# Mutating a minibinder against a DUF448 domain-containing protein

The target was a DUF448 domain-containing protein.

Target sequence: MGRISKGARCCVEGCNERATHSVSFVEAQVLSTQGLRVVSTDGRRAYLCEKHYKLYKKLKKKQERLERWRMRAGI

Starting minibinder: MSRSPKKFLRKIYRMLRRIIEKMKSSRNYRRVKRLIREIFRLLRRATQISPEVLQSIAQILEAAEEEQDEDEMIRILNIILNFLDLQLLKNS

The two are predicted to dock like this:
Amino acid sequence: MGRISKGARCCVEGCNERATHSVSFVEAQVLSTQGLRVVSTDGRRAYLCEKHYKLYKKLKKKQERLERWRMRAGI
Amino acid sequence: MSRSPKKFLRKIYRMLRRIIEKMKSSRNYRRVKRLIREIFRLLRRATQISPEVLQSIAQILEAAEEEQDEDEMIRILNIILNFLDLQLLKNS
């Protein structure tokens, strides 16, 4: 039951699309590296439309690769 | 005389890495919390960084400060490091 409220809108400021996914608000902050502002409703969840969710996932994958690189360089 | 956004972000990055190292090696949480407050002070004074980026760093750091579990706090601090990696790469 923690998916998406009916009619929830994307938490990216200026986006008027219907939300399709819910992610951690803290982790959604990665979107601000692309100039997007994520507006909090409760400070815990961020609701994203499909477009911004795909961007979020792309950025998260890039972060994971950079984190692994740092760990290897630190060895 | 404008200050470099990159130099500011690199300073924050180094301070965060130091915090993580101190948490792993000494468990001196009072010192860690003091260093976190210093980062907040720097964020409030920064004028060369976009408000969105400053707000994002502050919100993630606030979540880390409220965390009781050491491993979870370290994980949240690493979210900031990963955020800064992307931001610095974008500004290269």
């Amino acid at each position: 039951m923690g998916r998406i409220s009916k009619g929830a809108r994307c938490c990216v400021e200026g986006c008027n699309e219907r939300a399709t996914h819910s992610v951690s608000f803290v982790e959604a902050q990665v979107l601000s590296t692309q100039g997007l502002r994520v507006v909090s409703t409760d400070g815990r969840r961020a609701y994203l439309c499909e477009k911004h969710y795909k961007l979020y996932k792309k950025l998260k994958k890039k972060q994971e690769r950079l984190e692994r690189w740092r760990m290897r360089a630190g060895i | 005389m404008s200050r470099s956004p990159k130099k500011f972000l690199r300073k924050i990055y180094r301070m965060l890495r130091r915090i993580i190292e101190k948490m792993k090696s000494s468990r001196n949480y009072r010192r860690v919390k003091r260093l976190i407050r210093e980062i907040f002070r720097l964020l409030r004074r920064a004028t060369q960084i976009s408000p969105e980026v400053l707000q994002s760093i502050a919100q993630i750091l606030e979540a880390a400060e409220e965390e009781q579990d050491e491993d979870e706090m370290i994980r949240i601090l690493n979210i900031i490091l990963n955020f800064l990696d992307l931001q610095l790469l974008k500004n290269s």

Every structure and outcome here was computed, with nothing measured in a laboratory.

## N78Y+D85W

Both mutations lay in the binder's helix 4. N78 had no steady contact, while D85 packed against target L66 and formed a salt bridge with R70.

The pair loosened the predicted grip, and the starting sequence remained the working design. No reliable pose emerged. Tryptophan cannot form that salt bridge, although the tyrosine may also have contributed.

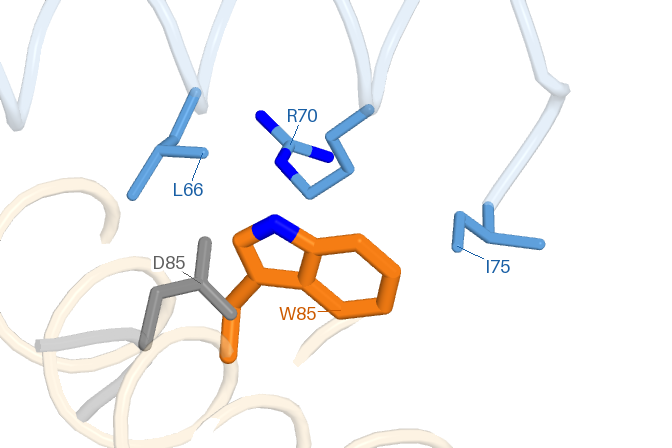
D85W near target L66, R70 and I75, with the old side chain gray, the new one orange and target residues blue. Here and below, any dashes link polar atoms that lie close in one sampled model; the discussion ignores those that don't recur across predictions.

## I79Y+F83R

In helix 4, I79 rested on target V26 and E27, and F83 on Q29, V30 and T33.

Carrying both mutations, the design was predicted to bind far more weakly and was discarded. Its placement was uncertain, but added bulk and charge plausibly suited the patch around the two target valines poorly.

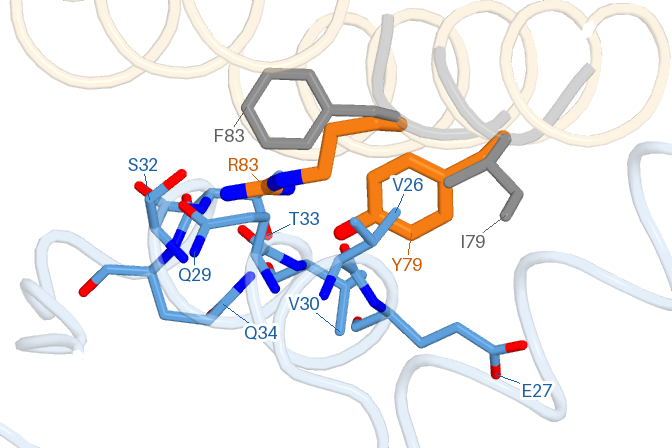
I79Y and F83R, laid onto the earlier pose, near target V26, E27, Q29, V30 and T33.

## Q87V+K90Q

Late in helix 4, Q87 grazed target T33, and K90 hydrogen-bonded to that residue's backbone.

The pair was predicted to strengthen binding and entered the working design. V87 still only grazed T33, and Q90 had no steady contact. Binder Q55 gained packing on target R37, while binder L86 lost it on Q63. These contacts did not explain the gain.

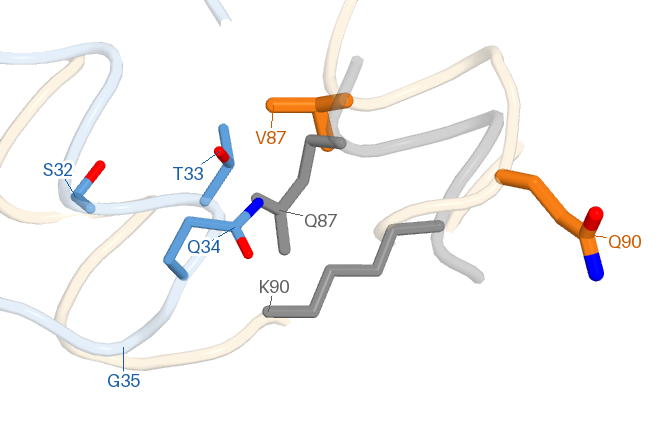
Q87V and K90Q beside target S32, T33, Q34 and G35.

## Y13L

Y13, in the binder's helix 1, hydrogen-bonded to target R70.

Modelled with the target, the variant seemed a weaker binder and was set aside. L13 made no steady contact, and binder R17 now lay close to R70. Losing the hydrogen bond while bringing two positive charges together may have caused the decline.

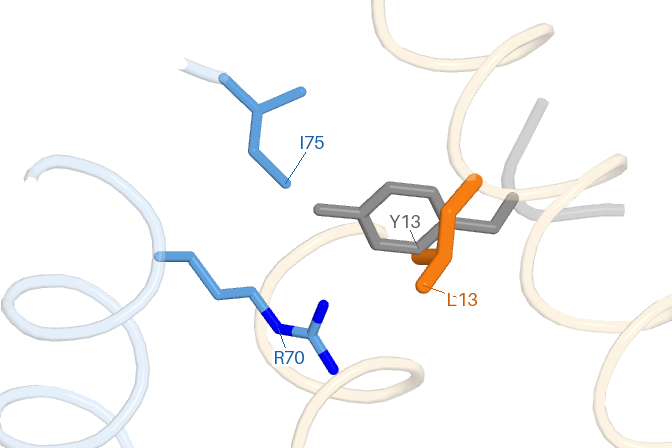
Y13L near target R70 and I75.

## S56Q+F83L

S56, in helix 3, packed on target Q29 and hydrogen-bonded to Q29 and S32. F83 lay against Q29, V30 and T33.

The pair appeared severely detrimental to predicted binding and was dropped. No dependable pose was found. Glutamine may have been too long for serine's place, but its effect could not be separated from leucine's.

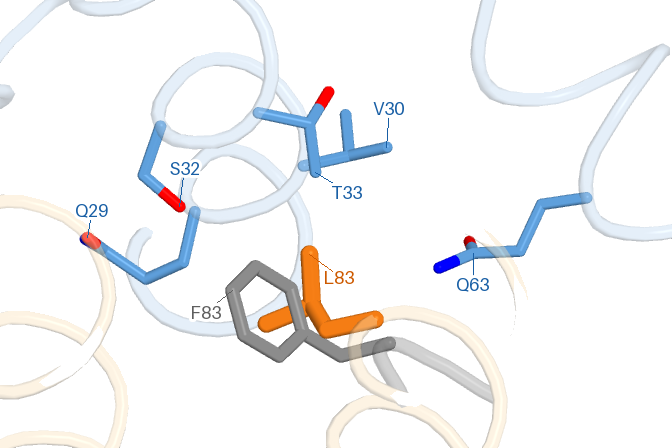
F83L near target Q29, V30, S32, T33 and Q63.

## D85E+L86I

In the working design, D85 packed on target L66 and R70 and paired with the arginine's charge. L86 touched V30, T33, L59 and K62.

The prediction amounted to a large loss for binding, and neither mutation was kept. The pose was unresolved. Both changes preserved chemical character, suggesting that length or branching mattered at one or both positions.

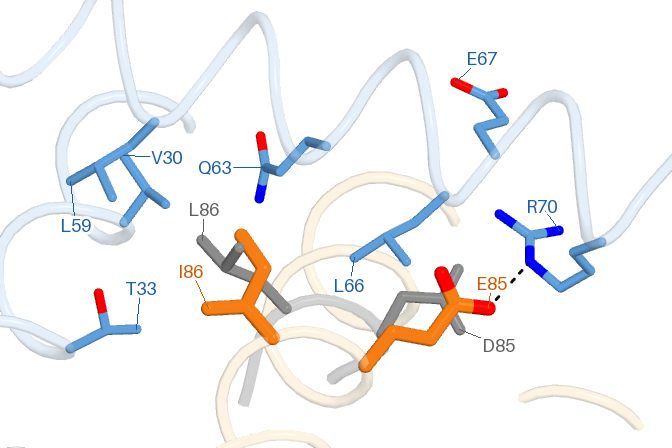
D85E and L86I near target V30, T33, L59, L66 and R70.

## L89V

L89, near the end of helix 4, packed against target K62 and L66.

The mutation left the predicted grip about as it was, and the working design stood. The shorter valine reached only L66, so the K62 contact seemed dispensable. Binder Y13 also lost its hydrogen bond to R70, suggesting that this bond alone did not explain Y13L.

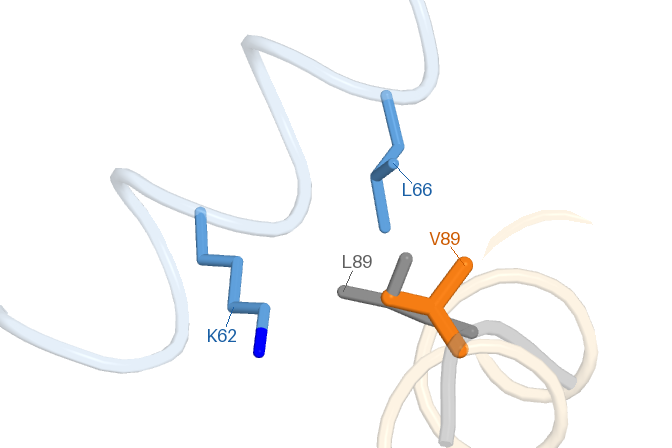
L89V beside target K62 and L66.

## F83I

F83 presented its aromatic ring to target Q29, V30 and T33 from helix 4.

With isoleucine there, the design was predicted to bind far more strongly and became the working design. I83 retained Q29 and V30. Binder V53 gained packing on S32 and T33, and binder L86 regained Q63. The compact side chain probably let both helices settle closer to the target. Smaller size might not suffice, since leucine had fared badly here, albeit alongside S56Q.

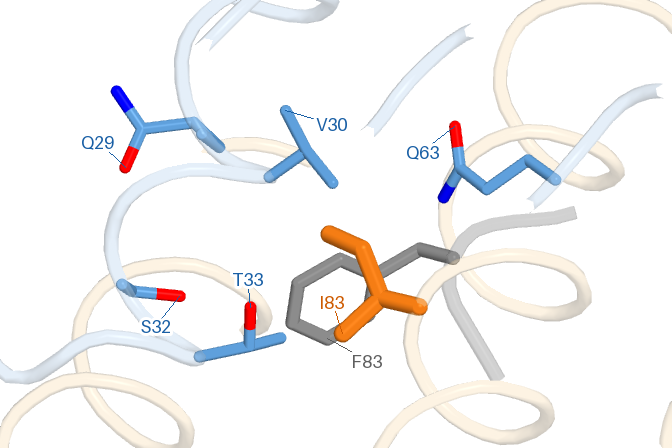
F83I near target Q29, V30, S32, T33 and Q63.

## V53N+S56T

In helix 3, V53 now packed on target S32 and T33, while S56 hydrogen-bonded to Q29 and S32.

These mutations were predicted to weaken binding sharply and were rejected. The model offered no trustworthy pose. Asparagine may have spoiled valine's nonpolar packing, or threonine's extra methyl group may have crowded Q29.

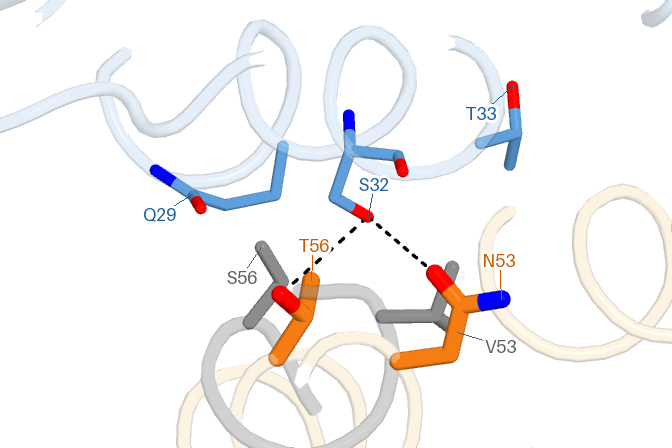
V53N and S56T facing target Q29, S32 and T33.

## S50A

S50, in a binder loop, only brushed target S32.

The modelled variant seemed no different as a binder and was not adopted. A50 had no steady contact, and binder E52 and V53 lost packing on G35 and T33, respectively. The serine hydroxyl apparently contributed little.

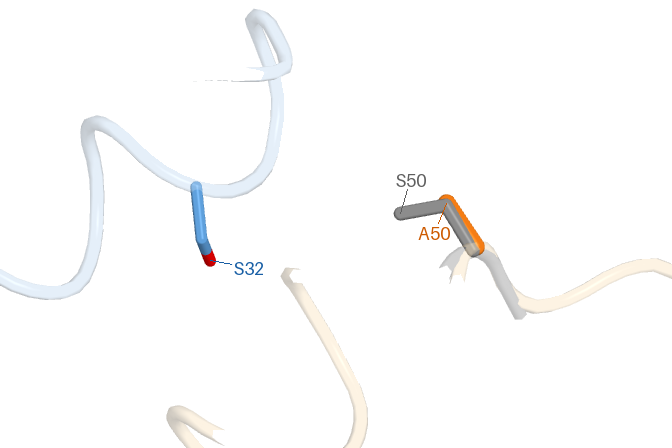
S50A near target S32.

## S56A+I79L

S56 packed on target Q29 and hydrogen-bonded to Q29 and S32. In helix 4, I79 lay on V26 and E27.

The pair appeared beneficial to predicted binding and joined the working design. A56 kept the Q29 packing without either hydrogen bond, and L79 retained both partners. Binder E52 gained packing on S32, while binder I60 lost V26. Smallness may have mattered more than polarity at position 56, though neither mutation could be credited alone.

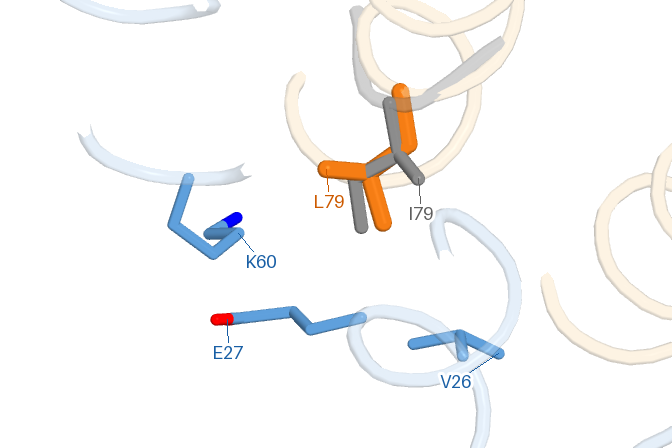
I79L near target V26, E27 and K60.

## Q55E+E62R

In helix 3, Q55 hydrogen-bonded to R37 in a target loop, whereas E62 had no steady contact.

For predicted binding, the pair made little difference and was not retained. E55 packed on R37 and formed a salt bridge with it, while R62 remained unengaged. Water competes for exposed charges, so the bridge may have been worth little more than the hydrogen bond.

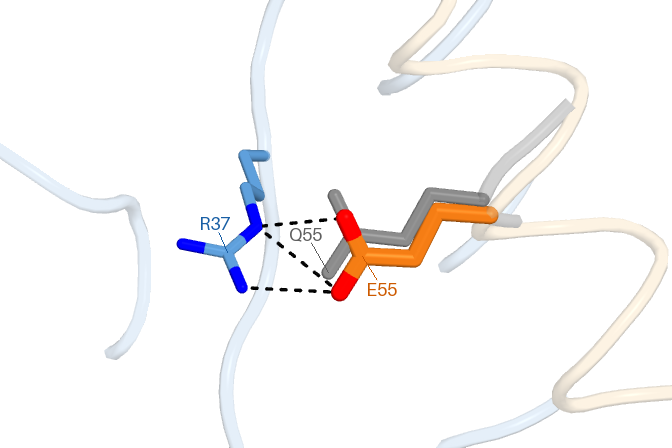
Q55E beside target R37.

## E52A+I60L

In helix 3, E52 packed against target S32, G35 and R37, and I60 against Q29.

The changes loosened the modelled grip, so the working design was unchanged. A52 kept S32 and G35 but no longer reached R37, while L60 added V26. Removing a negative side chain beside the arginine may have outweighed the extra packing.

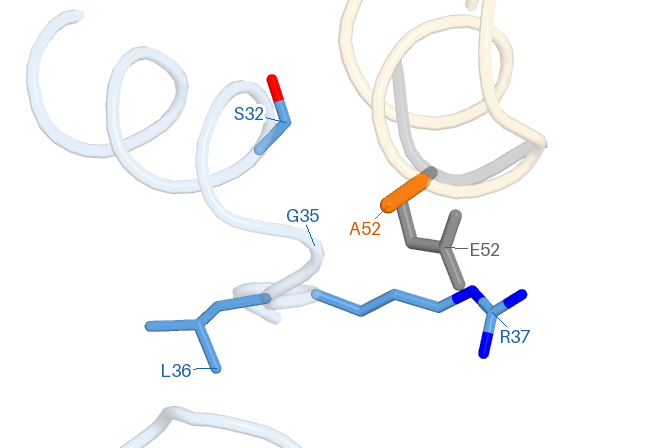
E52A near target S32, G35, L36 and R37.

## Y13F+A56F

Y13 in helix 1 hydrogen-bonded to target R70, and A56 in helix 3 sat against Q29.

Carrying two new phenylalanines, the design was expected to bind much more weakly and was discarded. No convincing pose emerged. Crowding at position 56 would fit the glutamine and threonine designs, although removing the Y13 hydroxyl could also have mattered.

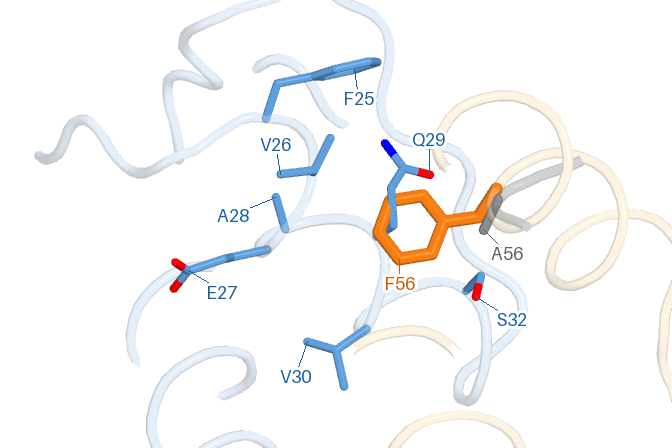
A56F, laid onto the earlier pose, near target F25, V26, Q29, V30 and S32.

## L86E

From helix 4, L86 packed among target T33, L59, K62 and Q63.

Glutamate was predicted to weaken binding greatly and was rejected. The pose shifted, leaving E86 against target W69, and binder Y13 and E52 lost their contacts with R70 and S32, respectively. Despite the nearby lysine, the original site probably needed a nonpolar occupant, since burying a carboxylate is costly.

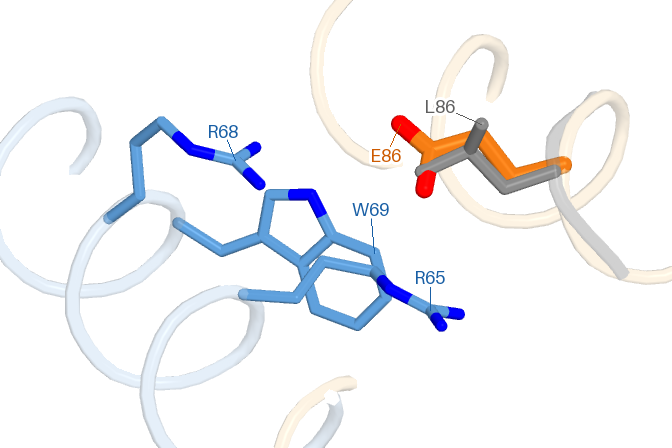
L86E, with the earlier binder laid onto the variant's pose, near target R65, R68 and W69.

## E52H+L86F

E52 in helix 3 touched target S32, G35 and R37. L86 in helix 4 touched T33, L59, K62 and Q63.

In the model, this variant seemed a weaker binder and was set aside. H52 lost S32, while F86 kept leucine's partners and added V30. The binder also lost hydrogen bonds from Y13 to R70 and N82 to Q63, along with L89's packing on K62. The ring may have displaced its neighbours, though losing E52's charge was another possible cause.

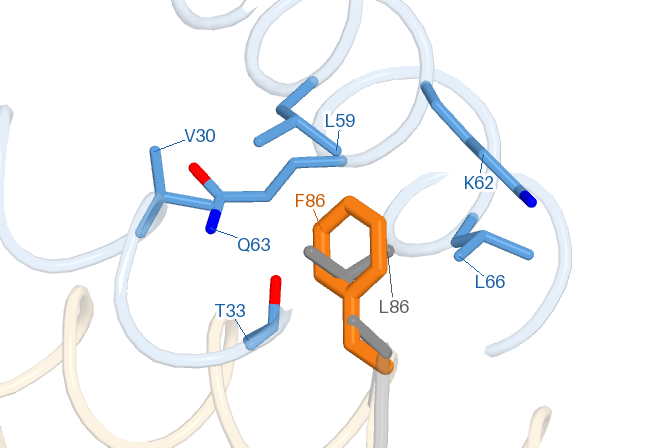
L86F among target V30, T33, L59, K62, Q63 and L66.

## Q59T

Q59, in helix 3, packed on target F25.

The mutation appeared inconsequential for predicted binding and was not carried forward. T59 kept F25 and added Q29, suggesting that this position tolerated a shorter, branched side chain without profiting from it.

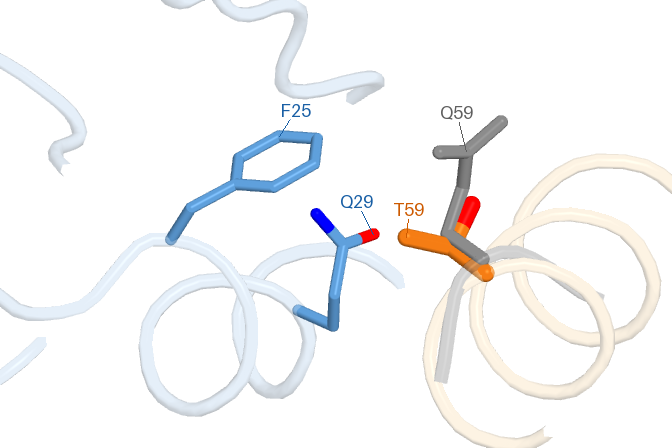
Q59T beside target F25 and Q29.

## I60V+A63P

In helix 3, I60 packed on target Q29, and A63 lightly touched V26.

The predicted result was a heavy loss for binding, and the pair was dropped. V60 added V26, which P63 still only skimmed. Binder Q59 and L81 gained packing on Q29 and R70, respectively, but I83 lost V30. Proline lacks the backbone NH that supports a helix, so distortion of helix 3 was a plausible, though unisolated, cause.

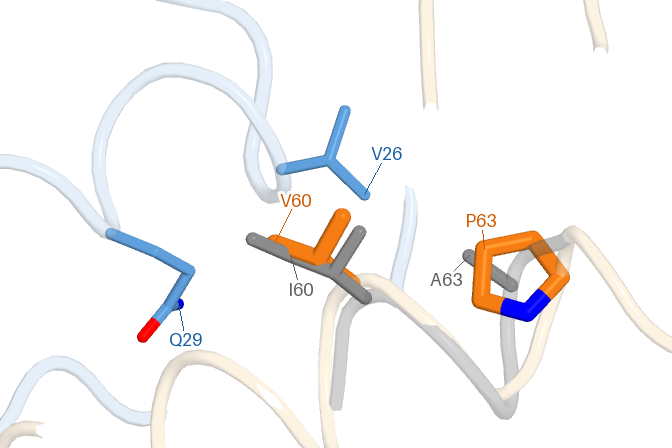
I60V and A63P near target V26 and Q29.

## What the predictions favor

The best design combined S56A, I79L, F83I, Q87V and K90Q. It was predicted to bind far better than the starting design, with a confidently modelled interface.

Final sequence: MSRSPKKFLRKIYRMLRRIIEKMKSSRNYRRVKRLIREIFRLLRRATQISPEVLQAIAQILEAAEEEQDEDEMIRILNLILNILDLVLLQNS

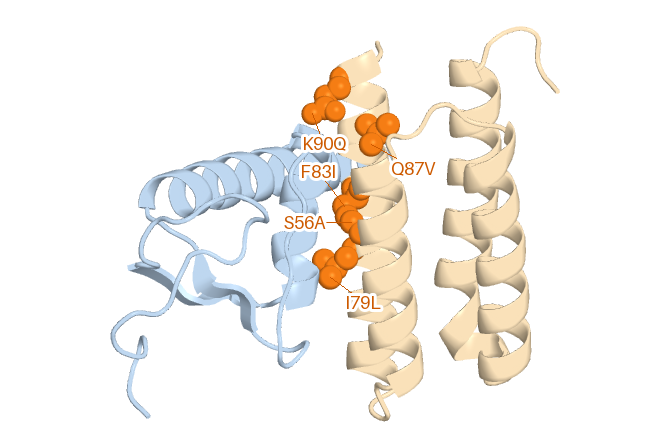
The final complex, with the target pale blue, the binder pale orange and side chains that differ from the start as orange spheres.

The predictions favored closely fitting nonpolar side chains on binder helices 3 and 4. The clearest preferences were isoleucine at 83, against target Q29 and V30, and leucine at 86, among T33, L59, K62 and Q63. Supported only by paired mutations were a small residue at 56 against Q29, valine at 53 against S32 and T33, and leucine at 79 against V26 and E27.

Around this core, the favored design placed polar partners beside the target's arginines: binder E52 and Q55 at R37, and Y13 and D85 at R70. Binder positions 50, 55, 59 and 89 tolerated the changes tried.

The predictions argued against a negative charge at 86 or leucine at 13 and, less directly, against bulk at 56, arginine at 83 and proline within helix 3. Extra contacts alone did not reliably improve predicted binding, and fit seemed to count for more.